# Mutating a nanobody against a Nocardia dehydratase

The starting design was a 121-residue nanobody, modelled against two loop-rich patches of a Nocardia dehydratase. All structures and binding effects reported here came from prediction, not measurement.

Target sequence: MAPENPDAGPLVVDGLEGLRGAAGAVLGPTNWVLIDQQRIDGFAEVTGDHQWIHVDVERAKSSPFGSTIAHGYLTLALCNLFLPQLIDVRNVSMGVNYGADRVRFPAPVAAGSRVRGSGEILACTDVPGGVQATIRVTVEIEGSAKPACVVDKLSRWIE

Starting nanobody: QVQLQESGGGLEQPGGSLRLSCATSGVIDDFIVLGWYRQAPGKQRELVATFLYSVTIKYADFVEGRFTISRDNAKNTVYLQMNGLRPEDTAVYYCHALRYDDDEDPWLFYWGQGTQVTVSS

The predicted pose of the binder on its target:
Amino acid sequence: MAPENPDAGPLVVDGLEGLRGAAGAVLGPTNWVLIDQQRIDGFAEVTGDHQWIHVDVERAKSSPFGSTIAHGYLTLALCNLFLPQLIDVRNVSMGVNYGADRVRFPAPVAAGSRVRGSGEILACTDVPGGVQATIRVTVEIEGSAKPACVVDKLSRWIE
Amino acid sequence: QVQLQESGGGLEQPGGSLRLSCATSGVIDDFIVLGWYRQAPGKQRELVATFLYSVTIKYADFVEGRFTISRDNAKNTVYLQMNGLRPEDTAVYYCHALRYDDDEDPWLFYWGQGTQVTVSS
Repeated sequence: MAPENPDAGPLVVDGLEGLRGAAGAVLGPTNWVLIDQQRIDGFAEVTGDHQWIHVDVERAKSSPFGSTIAHGYLTLALCNLFLPQLIDVRNVSMGVNYGADRVRFPAPVAAGSRVRGSGEILACTDVPGGVQATIRVTVEIEGSAKPACVVDKLSRWIE
Repeated sequence: QVQLQESGGGLEQPGGSLRLSCATSGVIDDFIVLGWYRQAPGKQRELVATFLYSVTIKYADFVEGRFTISRDNAKNTVYLQMNGLRPEDTAVYYCHALRYDDDEDPWLFYWGQGTQVTVSS
């Protein structure tokens, strides 16, 4: 595991020109986020996904995981919590969560675990009215050899 | 393919001790979950103790401090030290593993053949 660097902060990028030049930048890691049962239950409530492996604490003790686990989509959804901690594109009107490619969930997140985000800007391309960055975001689990989620996020910033 | 081989079961008296071993054909740090389940006649298989993410240890509530899970990374072996045995601990004990996948499939589950633990009443 790479050491935590709380003083690093996000990569600050000046406008769309700065963003066009940012391909290859390594981002993060962010601070840790606790994935407790309350957070998992909240995600179940708002999405309607109450499958027992996520919400039934007693039954999950007998599962192959030994506990409840977070929804895979919860770990993906955290990428936008992490993104402003990874990159800060200034002097633009807005950012847009345009899409996601190649989403994978290599390891489950057991309730009570901590996760954090890191990233790499793979490419920046011009789009109408702005720039799209493809940012590979990795959601790391404290103590795990494999991440909870890896995604190539398609984020757009608009002039 | 991971293989799990349990040993160390047997017959014991109440209050006695047994040490179970599970030799793995894989490297221990490659497992998300590596530990022990048990199944008594007519009951569902239940967690006893496990390593999670190589470092976190979880025990079932019924263990009540009587059992200890440990490992020897050099021998690719996980152990369950069972003390204070009770008749209700009578069950087949299974080694269980969930491996990080080398490829696209992170959910490869493995079970050993089981080792019988019998505690006389």

Numbering runs sequentially along each chain, without an antibody scheme. The nanobody's Y37, H96, L98 and F109 gathered around the target's S63 to F65, while K58 hydrogen-bonded to target S67. On the other patch, nanobody I32, Y53 and Y100 met target residues within A107 to A110 and I141 to K146. Nanobody W107 bridged the two patches.

Each round mutated the template, meaning the best nanobody so far, and was compared with it.

## CDR3 and its partners across the site

Round 1 made L98I in CDR3, where the leucine rested against the target's F65. Computed binding was essentially unchanged, and the template was kept. The isoleucine touched target P64 as well as F65, suggesting that this nonpolar spot accepted either branching pattern.

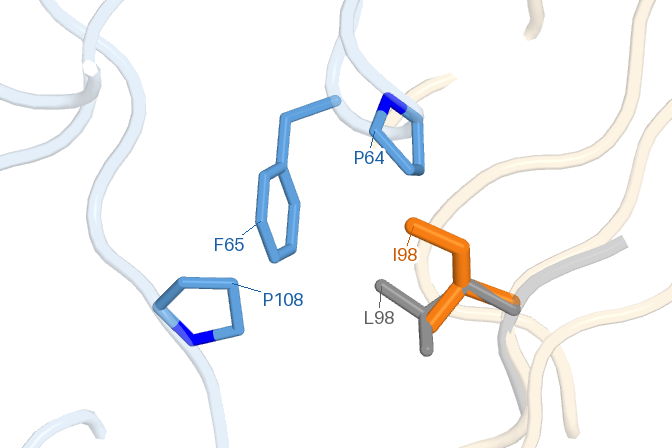
L98I near the target's P64, F65 and P108, with the old side chain gray, the new one orange and target residues blue. Here and below, any dashes link polar atoms that lie close in one sampled model; the text goes by what most predictions agree on, which may be fewer bonds.

Round 2 paired Y53K in CDR2 with F109W in CDR3. Y53 had hydrogen-bonded to the target backbone at P108 and A110 and leaned on I141 and S144, while F109 had covered target P64 and F65. The variant was a far poorer predicted binder and was dropped. It could not be placed reliably on the target. Losing the tyrosine's fit or crowding in an indole could each have been responsible.

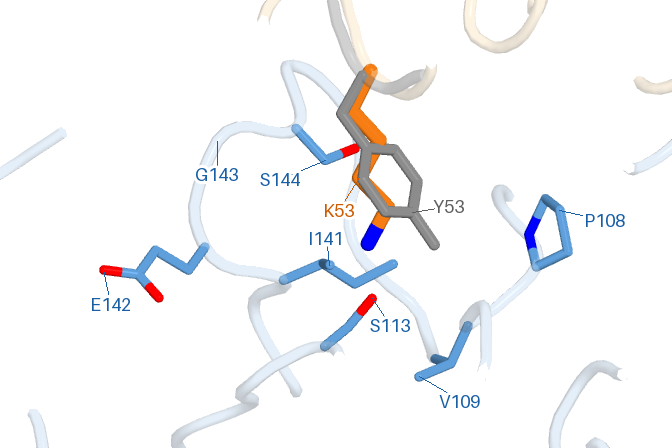
Y53K near the target's P108, I141 and S144, with the variant laid onto the earlier design's pose.

Round 3 introduced E104D, shortening a CDR3 glutamate that had no lasting contact with the target. Predicted binding stayed about level, so E104 remained. The aspartate also stayed clear of the target, as might be expected of a charge-preserving swap outside the interface.

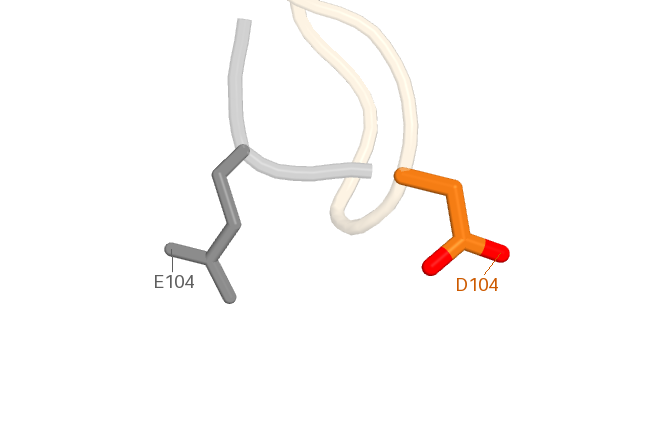
E104D, with the old binder laid onto the new pose and no target residue near enough to draw.

Round 4 combined Y100R and W107I in CDR3. Y100 had lain along the target's A107, A145 and K146, with hydrogen bonds to S144 and the A145 backbone. W107 had spanned target F65, A107 and P108. Computed binding fell sharply, and neither mutation was kept. No dependable bound arrangement emerged. Removing both rings probably stripped away too much packing surface, though their separate contributions were unknown.

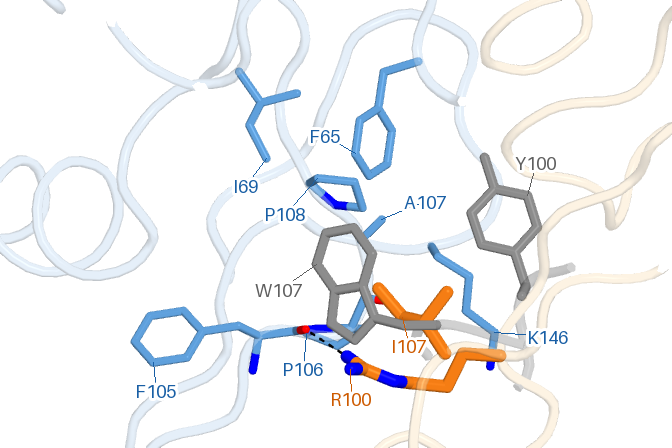
Y100R and W107I among the target's F65, A107, P108 and K146.

## CDR1 and CDR2 around the target's P108

Round 5 brought together I32D in CDR1 and Y53R. The isoleucine had sat against the target's A107 and P108, and the tyrosine had joined target P108 and A110 to the I141 and S144 side of the patch. This pair badly underperformed in silico and was discarded. Its position on the target was uncertain. Charges are costly to bury against nonpolar groups, which might have counted against either mutation.

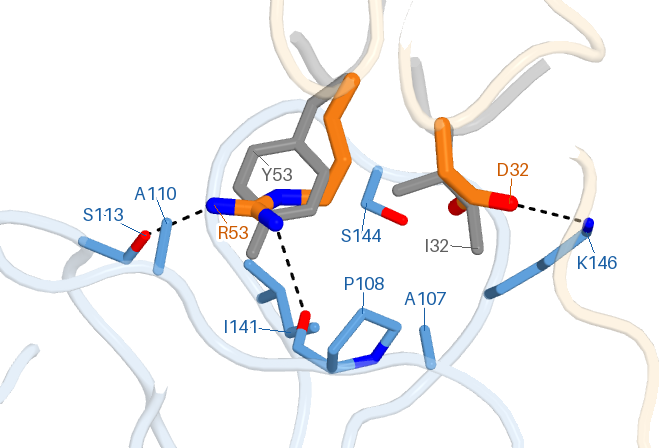
I32D and Y53R near the target's A107, P108, A110 and I141.

Round 6 tested Y53W alone, replacing the ring that lay against target I141 and S144 and bonded to the nearby backbone. The variant was expected to be a much weaker binder, so the tyrosine stayed. With tryptophan, the complex could not be modelled with confidence. Aromatic character was apparently not enough, since an indole is wider and presents its polar group at a different place.

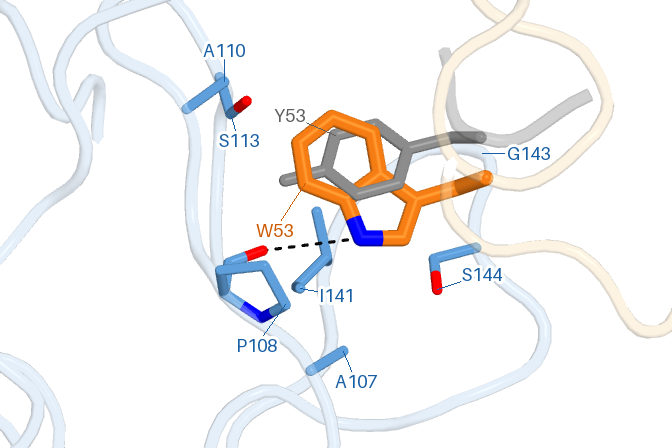
Y53W beside the target's P108, A110, I141 and S144.

Round 7 made I28S at a CDR1 position that did not consistently reach the target. Predicted binding was stronger, and this variant became the template. The serine did not reach the target either, but contacts shifted elsewhere. Nanobody L47 formed a backbone-to-backbone hydrogen bond with target K61, L52 met target A110, and S54 bonded to the target's G143 backbone. Meanwhile I32 left target A107, and F109 left target F65. The effect seemed indirect, perhaps through a change in how CDR1 settled.

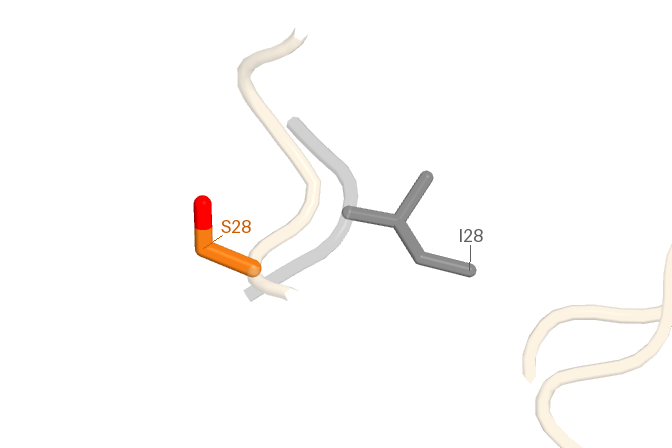
I28S, with no target residue close enough to be shown.

## The tyrosines facing the target's S144

Round 8 made Y53G. In the new template, this tyrosine retained its hydrogen bonds to target P108 and A110 and touched I141, G143 and S144. Computed binding went down steeply, and the glycine was rejected. No trustworthy pose was found, plausibly because glycine offered no side chain for packing or hydrogen bonding and also loosened the loop.

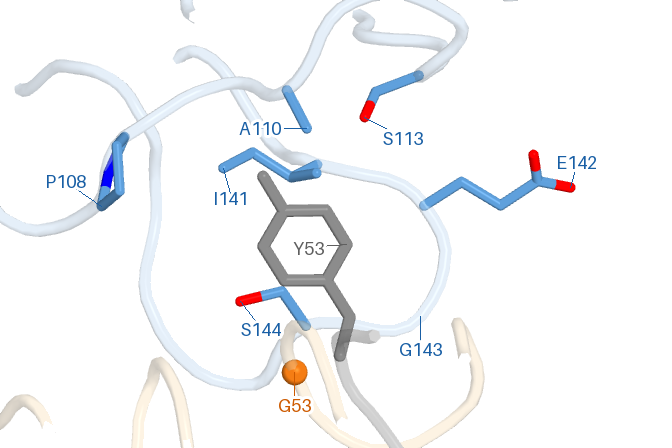
Y53G facing the target's P108, A110, I141 and G143.

Round 9 made Y100F, removing the hydroxyl from a residue that bonded to target S144 and A145 and lay against A107, A145 and K146. The result was a poorer predicted binder and was set aside. Phenylalanine kept only target A107 and K146, and neighbouring nanobody D101 lost its backbone hydrogen bond to K146. CDR3 may have loosened along this edge with nothing to compensate.

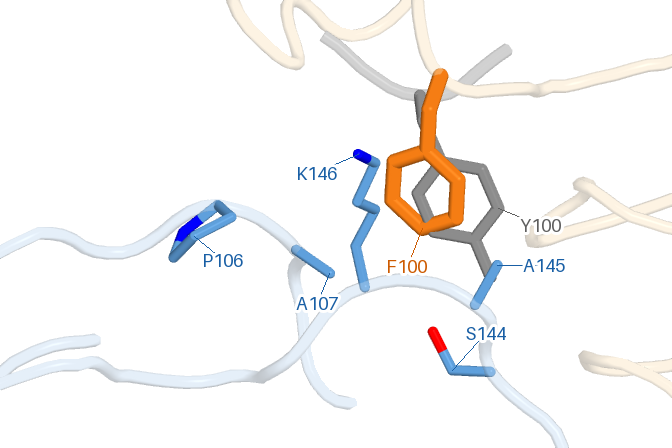
Y100F alongside the target's A107, S144, A145 and K146.

Round 10 made Y53S, putting a short hydroxyl-bearing side chain in place of the ring lodged between target P108, A110 and the I141 to S144 stretch. It underperformed in silico by a wide margin and was not retained. The binding mode was again unresolved. Taken with tryptophan and glycine, this suggested that the site needed tyrosine's particular combination of ring shape and hydroxyl reach.

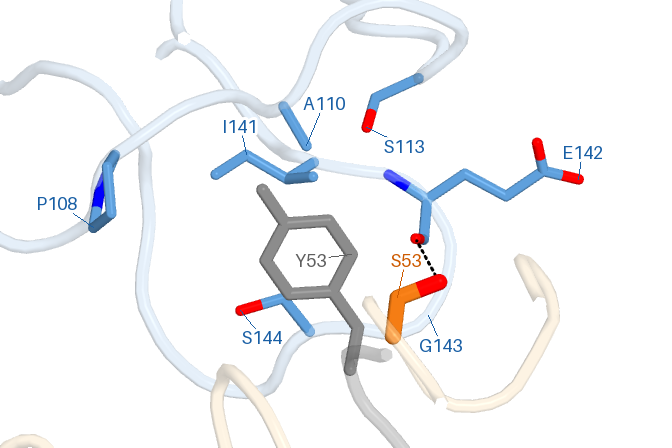
Y53S near the target's P108, A110, I141 and S144.

Round 11 made Y100I, again replacing the tyrosine that ran along target A107 and S144 to K146. Predicted binding barely moved, and the template stood. Like phenylalanine, isoleucine touched A107 and K146 without the tyrosine's hydrogen bonds. Here, however, nanobody F109 regained target F65 and W111 met target P64. Those contacts may have offset the loss, so the hydroxyl did not appear indispensable.

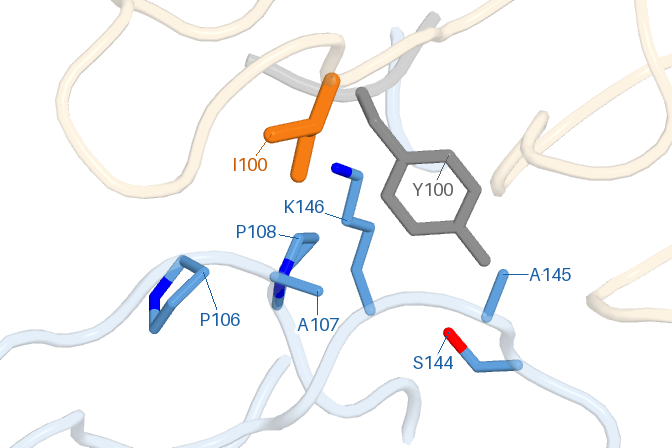
Y100I alongside the target's A107, S144, A145 and K146.

## Side chains around the target's F65

Round 12 combined I32V and L98G, trimming residues that touched target P108 and F65, respectively. Computed binding went down, and both were dropped. The valine only grazed P108, and the glycine held no regular contact. Nanobody Y100 shifted from target S144 and A145 toward P106 and P108, while F109 picked up F65. That rearrangement apparently failed to make up for the lost nonpolar bulk, though neither mutation was tested alone.

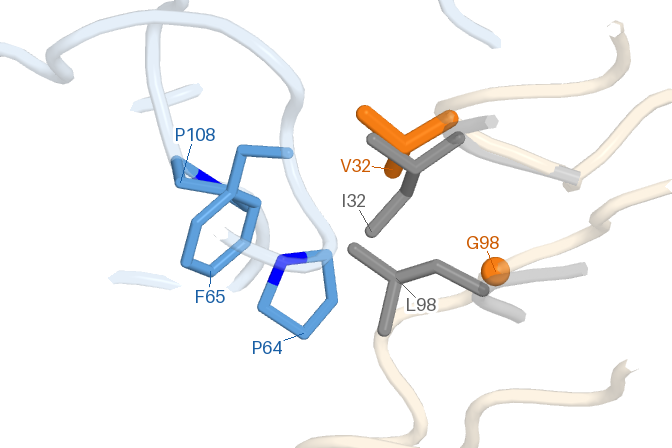
I32V and L98G near the target's P64, F65 and P108.

Round 13 made V33L in CDR1, where the valine touched target F65. The variant outperformed the template in silico and replaced it. Leucine met the same F65, while nanobody S54 lost its hydrogen bond to target G143. The contacts alone did not explain the gain, although the longer side chain may have fitted the ring more snugly.

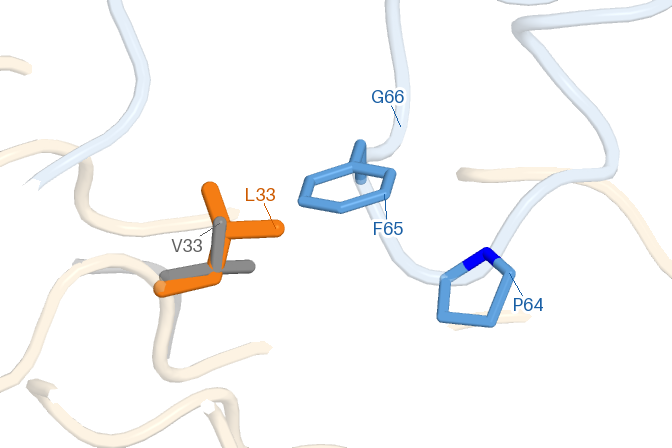
V33L beside the target's P64, F65 and G66.

Round 14 paired I32F with L98F, at the positions resting on target P108 and F65, respectively. This was a better predicted binder, and both phenylalanines were carried forward. F32 reached target F65, P108 and A110, F98 covered P64 and F65, and nanobody Q44 gained a hydrogen bond to target S62. Nanobody Y100 lost its hold on target A145, and D101 its bond to K146. Broader packing against the target's phenylalanine and prolines probably outweighed these losses, but the credit belonged to the pair.

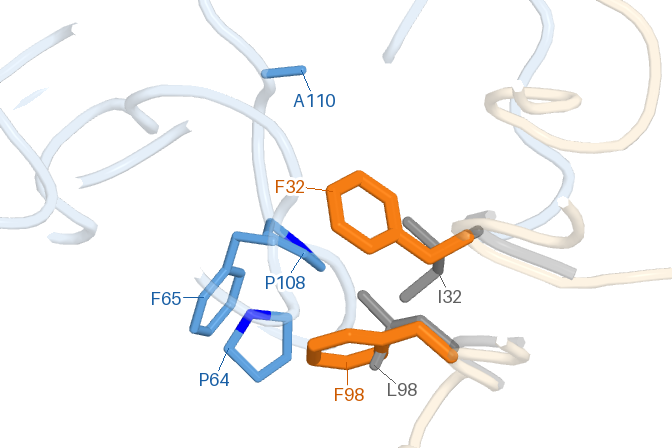
I32F and L98F around the target's P64, F65, P108 and A110.

## The target's edge from F105 to K146

Round 15 joined K58Y in CDR2 with Y100Q. By then K58 only brushed target G66 and S67, whereas Y100 lay against target A107 and K146 and bonded to S144. Predicted binding was much weaker, and the pair was discarded. Y58 found no stable partner, and Q100 merely skimmed target P106 to P108 and K146. Nanobody D30 lost target A145 and W107 lost target P106, although V55 gained target G143 and F109 regained F65. Poorer packing along this edge was a plausible cause, but K58Y could also have contributed.

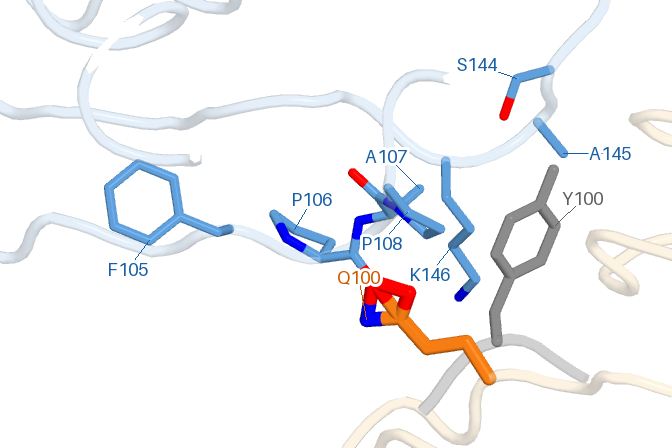
Y100Q near the target's P106, A107, P108 and K146.

Round 16 combined F32W and Y100R. F32 had covered target F65, P108 and A110, and Y100 had engaged target A107, S144 and K146. The variant was expected to be a weaker binder, leaving the template in place. W32 kept the phenylalanine's partners and added target I69 and a hydrogen bond to the P108 backbone. R100 bonded to the target's F105 backbone and, through its own backbone, to K146. Nanobody Y37 gained packing against target P64 and Y53 gained target S113, but Y53 lost its bond to P108, D30 left A145 and F98 left P64. The new interactions may have displaced better ones, with neither mutation separately accountable.

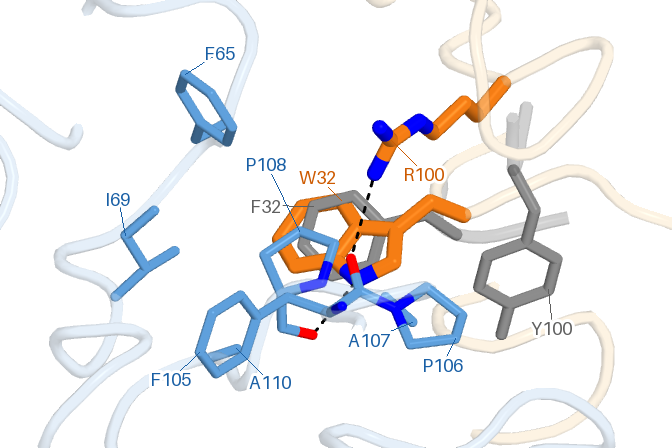
F32W and Y100R among the target's F65, I69, F105 and P108.

## What the target wants from a binder

The best design came from round 14 and carried I28S, I32F, V33L and L98F. It was a far better predicted binder than the start, with a confidently modelled interface.

Final nanobody: QVQLQESGGGLEQPGGSLRLSCATSGVSDDFFLLGWYRQAPGKQRELVATFLYSVTIKYADFVEGRFTISRDNAKNTVYLQMNGLRPEDTAVYYCHAFRYDDDEDPWLFYWGQGTQVTVSS

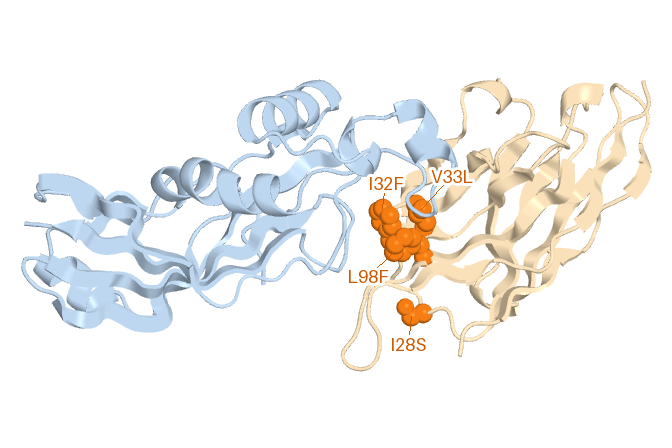
The whole final complex, with the target pale blue, the binder pale orange and side chains that differ from the start as orange spheres.

The predictions favored generous nonpolar packing around the target's P64, F65 and P108. The nanobody supplied this with leucine at 33 and paired phenylalanines at 32 and 98, alongside W107 and F109. Its Y37, H96 and L47 added hydrogen bonds to the target backbone between K61 and G66, though these positions were never varied.

The clearest preference was for tyrosine at nanobody position 53, bonding to the target's P108 and A110 backbone and resting against I141. Position 100 was more tolerant, with isoleucine matching tyrosine, although phenylalanine fell short. Away from the contact surface, serine was favored over isoleucine at 28, and either acidic residue served at 104.

The predictions argued against replacing Y53 and against shrinking positions 32 and 98 together. Variants with a charge at 32, or with arginine or glutamine at 100, also fared worse, but each carried a second mutation, so those warnings were less certain.